Substitutions in a minibinder against a Streptomyces DUF4240 protein

The surface covered by the binder was largely helical, with nonpolar side chains lying among aspartates and glutamates. It belonged to a DUF4240 domain-containing protein from Streptomyces. The starting design, a 94-residue minibinder, met it with helices 3 and 4 and a C-terminal loop, or tail.

Target sequence: MDVDRFWQLIETARASAATVGKPLDEVMVSLLAERPSQEILAYAARFDAVHDGLYRWDVWAAAYLMGGGCSDDSFIDFRAGVIALGREWYERTAADPDSLAGHPAVVAYRDEACSTRT

Starting design: MSEEEFKEKFKRIFEKLKKKLAGELSDEDKERLERLVKELIEEIDSGIVSPKKFIKLLGFLKDPESKRELARVYMEMMKRKRKRKRGRKFSYFQ

Predicted starting complex, target first:
């Protein structure tokens, strides 16, 4: 799948999820279920390539600092989460992983994590 | 629906899928599908659900009704998982 088409699908799903108030993964699965099998597999292959593009020590270090630790499974989920933030933030993170600390969702997560109440 | 009934629904859908595809896939693609299904079952048992692996499974389906059925099963599973999950966890921004 062309990289521009991949991000078009991600951005379409993100906009729809925001509009209807549904989780992005559910919106993506619904959207892809209406597509031909060849397109779904091409999406999955591009997702893997984009996900692998963040498999770097500097990205892992950013994930570690943000979460107070980072297992192999957590790093898989973190990288998927960066993709879910959309193309702009994915590209910013790939260029400079520390820039992710300024994303509103990351700022909100750290503010909650700083609370000592359980 | 009970957890056991929910798992049986998945097992039935996966067996139905294997039968539909048995004559259409290369031996390599059959092995790929079997590994993917096994991994998805293991994730369900562990309480971890991967949208990525579900999407790969959707890609093996050619029949539109089967794709919609699998998508509905995904939605049910995620609603049950969210209902049981109360704590906050930072792993990605979903």
């Amino acid at each position: 799948m062309d990289v521009d088409r991949f991000w078009q699908l991600i951005e379409t799903a993100r906009a729809s999820a925001a509009t209807v108030g549904k989780p992005l993964d559910e919106v993506m699965v619904s959207l892809l279920a209406e597509r031909p099998s060849q397109e779904i597999l091409a999406y999955a292959a591009r997702f893997d390539a984009v996900h692998d593009g963040l498999y770097r020590w500097d990205v892992w270090a950013a994930a570690y600092l943000m979460g107070g630790g980072c297992s192999d499974d957590s790093f898989i989920d973190f990288r998927a989460g960066v993709i879910a933030l959309g193309r702009e933030w994915y590209e910013r993170t790939a260029a400079d992983p520390d820039s992710l600390a300024g994303h509103p969702a990351v700022v909100a997560y750290r503010d909650e994590a700083c609370s000592t109440r359980t | 629906m009970s957890e056991e009934e929910f798992k049986e629904k998945f097992k039935r859908i996966f067996e139905k899928l294997k039968k539909k595809l048995a004559g259409e896939l290369s031996d390599e693609d059959k092995e790929r599908l079997e590994r993917l299904v096994k991994e998805l079952i293991e994730e369900i048992d562990s309480g971890i659900v991967s949208p990525k692996k579900f999407i790969k499974l959707l890609g093996f389906l050619k029949d539109p009704e089967s794709k919609r059925e699998l998508a509905r099963v995904y939605m049910e599973m995620m609603k049950r998982k969210r209902k049981r999950k109360r704590g906050r966890k930072f792993s990605y921004f979903q």

All structures and effects on binding were computed, and none was measured. Each trial was made from, and compared with, the best design so far, called the current lead. Residues belong to the binder unless marked as the target's.

Trial 1. In p.Ile55Arg/p.Ala71Lys/p.Tyr92Lys, three positions became basic. Ile55 in helix 3 had rested against target Val29, Leu32 and Tyr43, Ala71 in helix 4 had grazed target Val29 and Ala33, and Tyr92 in the tail had covered target Asp77 and Gly81. The variant, modelled in complex with the target, was seemingly a much weaker binder. It could not be placed reliably, perhaps because burying charges against nonpolar residues is costly.

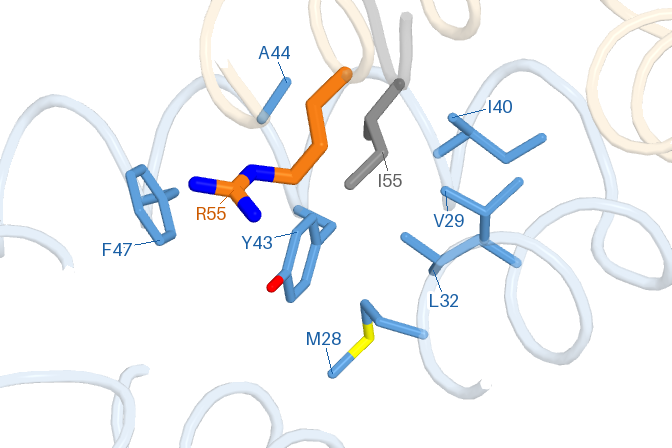
The p.Ile55Arg site overlaid on the earlier pose, with the old side chain gray, the new one orange, and target residues including Val29, Leu32 and Tyr43 blue. Dashes in these pictures mark polar contacts in a single prediction; some don't hold up in repeat predictions, and the text doesn't count them.

Trial 2. The starting design next received p.Leu58Thr/p.Arg88Pro/p.Phe93Glu. Leu58 in helix 3 had contacted target Ala33 and Ile40. In the tail, Arg88 had brushed target Glu112, and Phe93 had lain against target Gly81, Leu85, Ala105 and Val106. Under these substitutions, predicted affinity moved sharply downward. No dependable arrangement emerged, possibly because two hydrophobic contact residues had become polar.

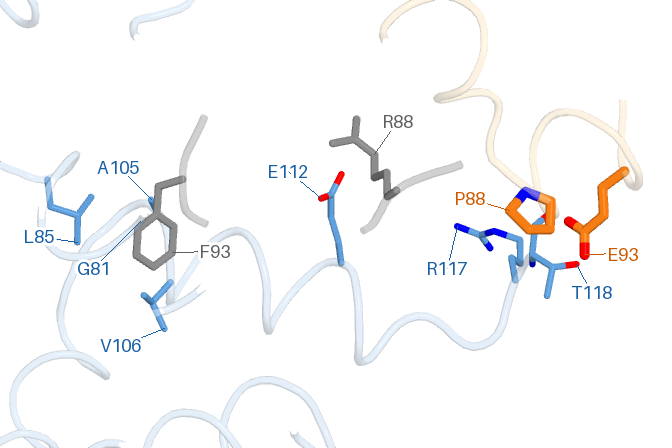
The p.Arg88Pro/p.Phe93Glu sites overlaid on the earlier pose, with target Leu85, Val106 and Glu112.

Trial 3. The substitution p.Lys67Arg replaced a helix 4 lysine that touched target Ala33 and hydrogen-bonded to the backbone of target Arg35. According to the prediction, it made the binder better at holding the target. Arg67 kept both contacts and added a hydrogen bond to the backbone of target Ala33, although Tyr92 left target Asp77 and Gly81. With its several donors, the guanidinium group probably bridged backbone carbonyls better than a single amine could. This variant became the current lead.

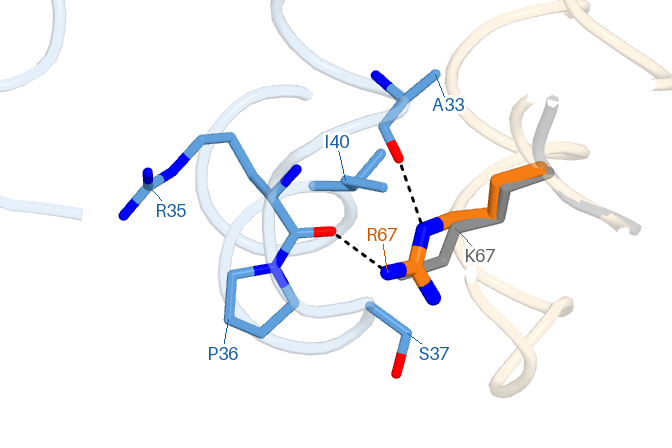
The p.Lys67Arg site with target Ala33 and Arg35.

Trial 4. In p.Phe60Tyr/p.Leu61Ile/p.Phe93Leu, the replaced residues were a loop leucine that skimmed target Ser37 and two phenylalanines with no persistent contact in the current lead. With this variant, interaction with the target was predicted to be favoured. Tyr60 in helix 3 met target Leu41, Leu93 settled among target Leu24, Met28, Phe47 and Ala84, and Gln94 reached target Ala80. Added nonpolar packing was a plausible cause, though no single substitution could be credited. All three were carried forward.

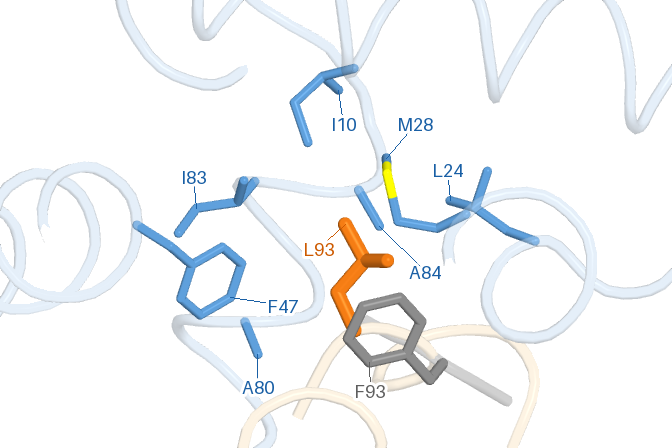
The p.Phe93Leu site with target Leu24, Met28, Phe47 and Ala84.

Trial 5. The set p.Met75Asn/p.Lys89Trp/p.Phe90Lys altered helix 4 and the tail. Met75 had touched target Glu26 and Val29, Lys89 had lacked a steady partner, and Phe90 had nestled among target Phe78, Gly81, Leu85, Val106 and Tyr109. The predicted outcome for engagement of the target was a large loss. Asn75 hydrogen-bonded to target Glu26 and Ser30, and Trp89 reached target Met66, Phe78 and Tyr109, but Lys90 only grazed target Asp77. The binder shifted, and Tyr74 lost target Asp25 and Glu26. The new contacts apparently could not replace the old.

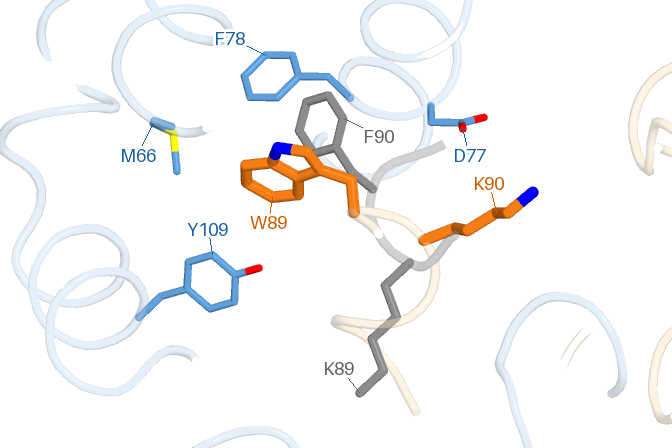
The p.Lys89Trp/p.Phe90Lys sites with target Met66, Asp77, Phe78 and Tyr109, the old binder overlaid on the new pose.

Trial 6. In p.Lys81Met/p.Gly87Glu/p.Phe90Asp, the same phenylalanine was replaced along with Lys81 of helix 4, which had no stable contact, and Gly87, which brushed target Glu112. The modelled variant was seemingly a weaker binder. None of the new residues held the target, the binder shifted, and Leu93 and Gln94 lost some packing. Aspartate probably suited the hydrophobic patch around position 90 poorly, although losing a flexible glycine may also have mattered.

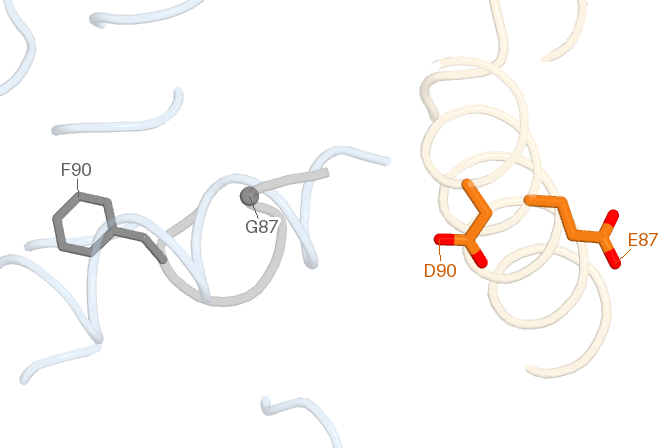
The p.Gly87Glu/p.Phe90Asp sites, the old binder overlaid on the new pose.

Trial 7. The set p.Leu58Val/p.Arg68Asp/p.Tyr74Gln changed both interface helices. Leu58 had touched target Ile40, and Arg68 had formed a salt bridge with target Glu34. Tyr74 had lain across target Asp25, Glu26 and Val29, hydrogen-bonding to the aspartate. Under these substitutions, computed affinity fell steeply. No reliable complex was obtained. Charge reversal beside target Glu34 and reduced packing could each have contributed.

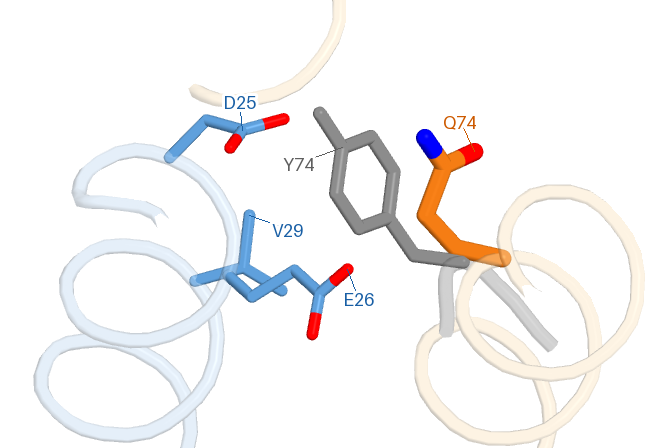
The p.Tyr74Gln site overlaid on the earlier pose, with target Asp25, Glu26 and Val29.

Trial 8. The substitution p.Arg82Lys exchanged a helix 4 arginine that leaned on target Pro23 and formed a salt bridge with target Glu26. According to the prediction, the binder was no appreciably better or worse at holding the target. Lys82 made no lasting contact, while Arg67 gained target Pro36 and Met78 gained target Glu26. The bridge appeared dispensable or compensated, and the current lead stayed.

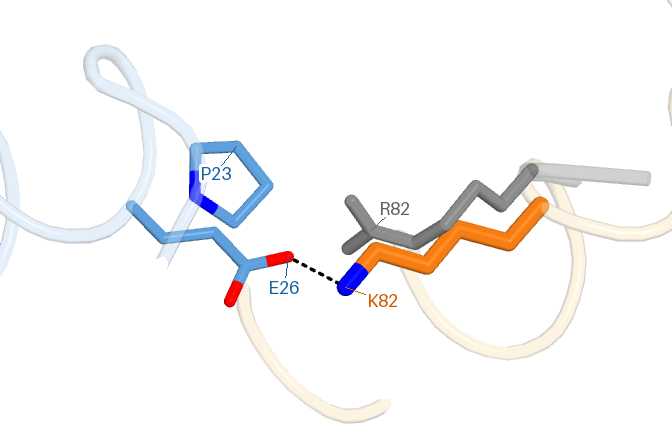
The p.Arg82Lys site with target Pro23 and Glu26.

Trial 9. The set p.Arg86Ala/p.Ser91His/p.Gln94Leu lay in the tail, where Arg86 had been unengaged, Ser91 had touched target Asp77, and Gln94 had touched target Ile76 and Ala80. Interaction with the target was predicted to be essentially unaffected. His91 added target Phe78 and Tyr109, and Leu94 met target Leu24, Met28, Phe47 and Ala84. Since Leu93 lost target Leu24, the neighbouring leucines may have competed for one patch. The set was not retained.

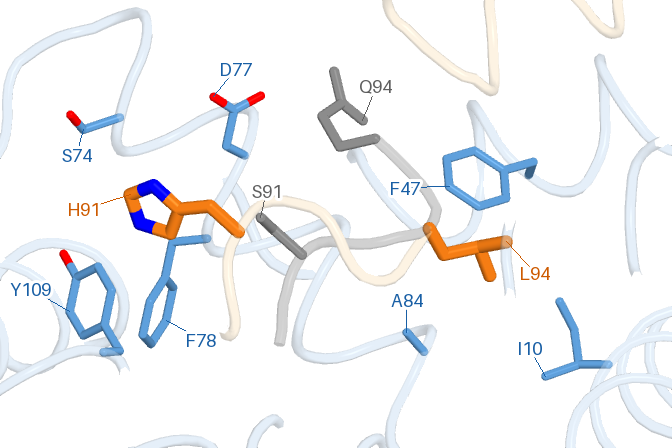
The p.Ser91His/p.Gln94Leu sites with target Phe47, Asp77, Phe78, Ala84 and Tyr109, the old binder overlaid on the new pose.

Trial 10. With p.Leu58Met, a longer, unbranched side chain replaced the leucine resting on target Ile40. The expected outcome for engagement was little change. Met58 lay against target Val29, Leu32 and Ala33 instead, while Phe54 lost target Val29. This looked like an even exchange of nonpolar contacts, and leucine was kept.

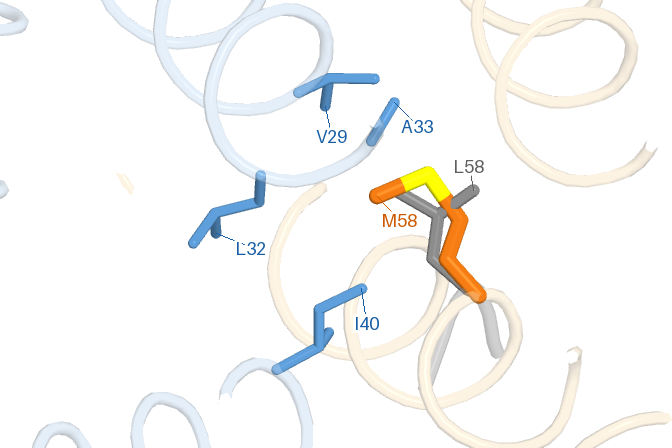
The p.Leu58Met site with target Val29, Leu32, Ala33 and Ile40.

Trial 11. The set p.Arg68Ala/p.Ala71Met/p.Phe90Val replaced the partner of target Glu34, the alanine near target Val29 and Ala33, and the ring beside target Phe78 and Tyr109. Modelled with the target, the variant seemed a far weaker binder. Met71 fitted against target Val29, Ser30 and Ala33, but Ala68 lost the salt bridge, Val90 only skimmed target Asp77 and Phe78, and Tyr74 parted from target Asp25. Valine may have been too small for its site, and methionine may have crowded helix 4.

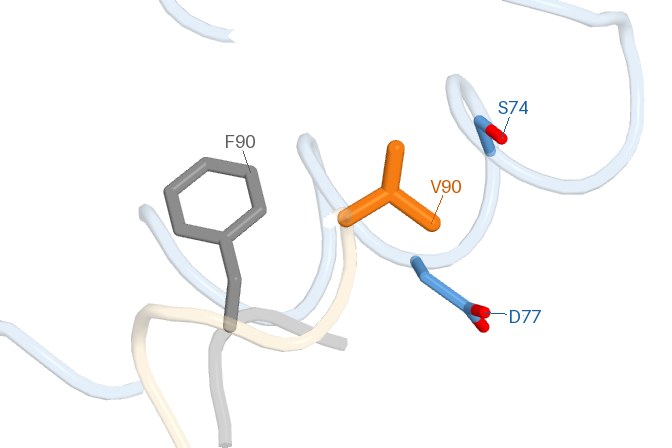
The p.Phe90Val site with target Ser74 and Asp77, the old binder overlaid on the new pose.

Trial 12. The single substitution p.Tyr74Ser replaced the helix 4 ring that spanned target Asp25, Glu26 and Val29. Under it, predicted affinity moved downward. Ser74 had no steady contact, though Arg67, Met75 and Met78 gained some packing. Serine retained a hydroxyl but presumably lacked both the reach to bond with target Asp25 and the surface to cover target Val29.

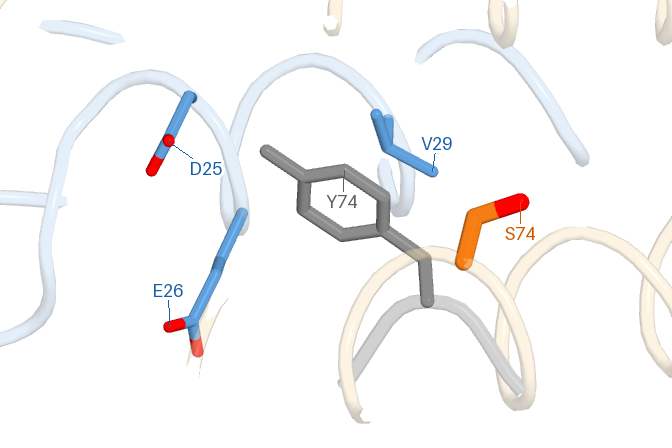
The p.Tyr74Ser site with target Asp25, Glu26 and Val29.

Trial 13. Next to that position, p.Met75Tyr replaced the methionine lying on target Glu26 and Val29. According to the prediction, the binder held the target about as well as before. Tyr75 only brushed target Glu26, which suggested that the methionine's packing was not essential. The current lead was unchanged.

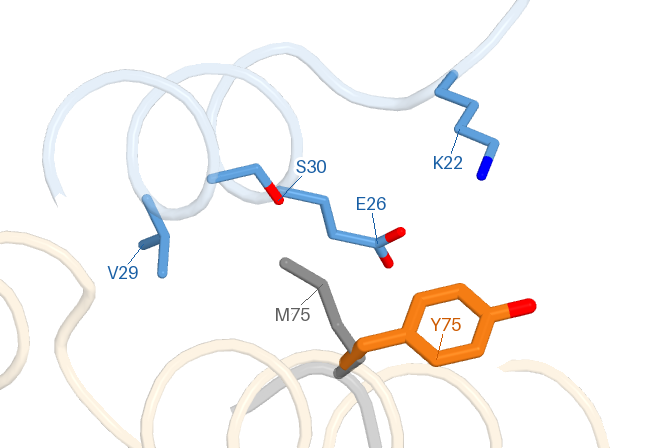
The p.Met75Tyr site with target Glu26, Val29 and Ser30.

Trial 14. The pair p.Met78Lys/p.Arg88Lys replaced a helix 4 methionine that grazed target Asp25 and Glu26 and a tail arginine with no regular partner. With this variant, interaction with the target was predicted to be favoured. Lys78 formed a salt bridge with target Asp25 and Lys88 lightly touched target Glu112, while Phe54 and Arg82 lost some packing. A positive charge facing the acidic pair seemed the likelier cause, but neither substitution was tested alone. Both entered the current lead.

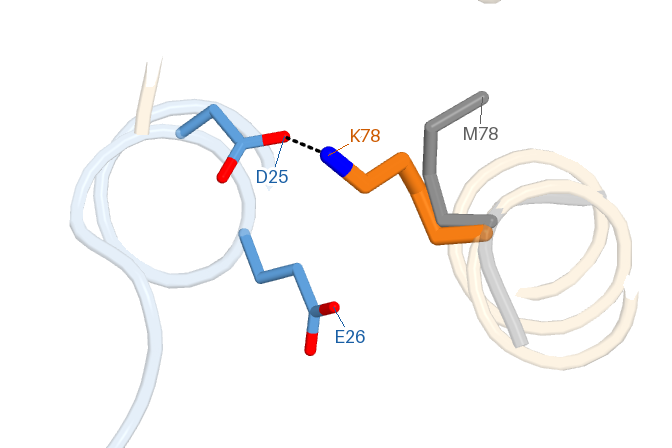
The p.Met78Lys site with target Asp25 and Glu26.

Trial 15. The pair p.Met75Asn/p.Lys89Trp repeated part of trial 5 with Phe90 retained. Met75 had contacted target Glu26 and Val29, and Lys89 had brushed target Glu112. The computed outcome for engagement was a loss. Asn75 hydrogen-bonded to target Ser30 but left target Val29. Trp89 lodged among target Phe78, Leu85, Leu100, Val106 and Tyr109, while Phe90 lost target Tyr109. Competition between the rings, or a small polar residue at position 75, might have been responsible.

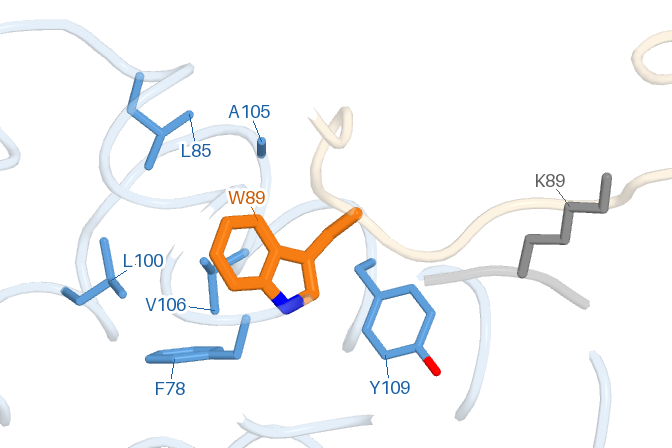
The p.Lys89Trp site with target Phe78, Leu85, Val106 and Tyr109, the old binder overlaid on the new pose.

Trial 16. The substitution p.Lys62Pro fell in the loop between helices 3 and 4, where lysine had just reached target Ser37. The variant, modelled in the complex, was seemingly a weaker binder. Pro62 kept that faint contact, Tyr60 regained target Leu41, and Phe90 lost target Tyr109. The local contacts did not explain the result, although proline may have constrained the loop.

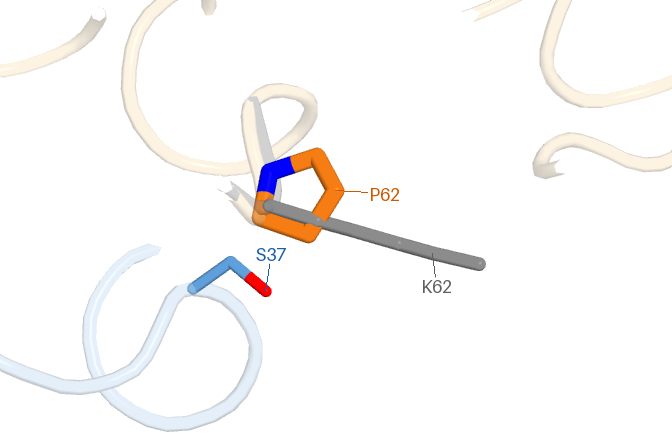
The p.Lys62Pro site with target Ser37.

The best design overall came from trial 14 and carried p.Phe60Tyr/p.Leu61Ile/p.Lys67Arg/p.Met78Lys/p.Arg88Lys/p.Phe93Leu. Its interface was modelled with confidence, and it was predicted to bind far better than the starting design.

Final design: MSEEEFKEKFKRIFEKLKKKLAGELSDEDKERLERLVKELIEEIDSGIVSPKKFIKLLGYIKDPESRRELARVYMEMKKRKRKRKRGKKFSYLQ

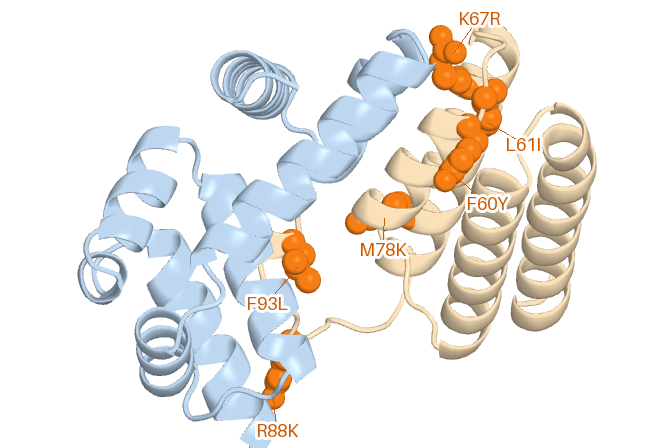
The final complex, with the target pale blue, the binder pale orange and the substituted side chains as orange spheres.

The predictions favoured a nonpolar centre bordered by basic residues. Ile55 and Leu58 covered target Val29, Leu32, Ala33, Ile40 and Tyr43, with methionine tolerated at position 58. Around them, Lys52 and Lys56 paired with target Asp48, Arg68 with target Glu34, Lys78 with target Asp25, and the replaceable Arg82 with target Glu26. Single substitutions gave the clearest support to arginine at position 67, which bonded to the target backbone, and tyrosine at position 74, which combined packing with a hydrogen bond.

In the tail, the predictions favoured keeping Phe90 against target Phe78, Gly81 and Tyr109, although that position was never changed alone. Tyr92 joined it on target Val106 and Tyr109, whereas the contacts gained by Tyr60 and Leu93 did not persist in the final model. The changes to avoid, inferred mostly from combined substitutions, were charges on hydrophobic patches, an acid facing target Glu34, smaller side chains at positions 74 and 90, and proline at position 62.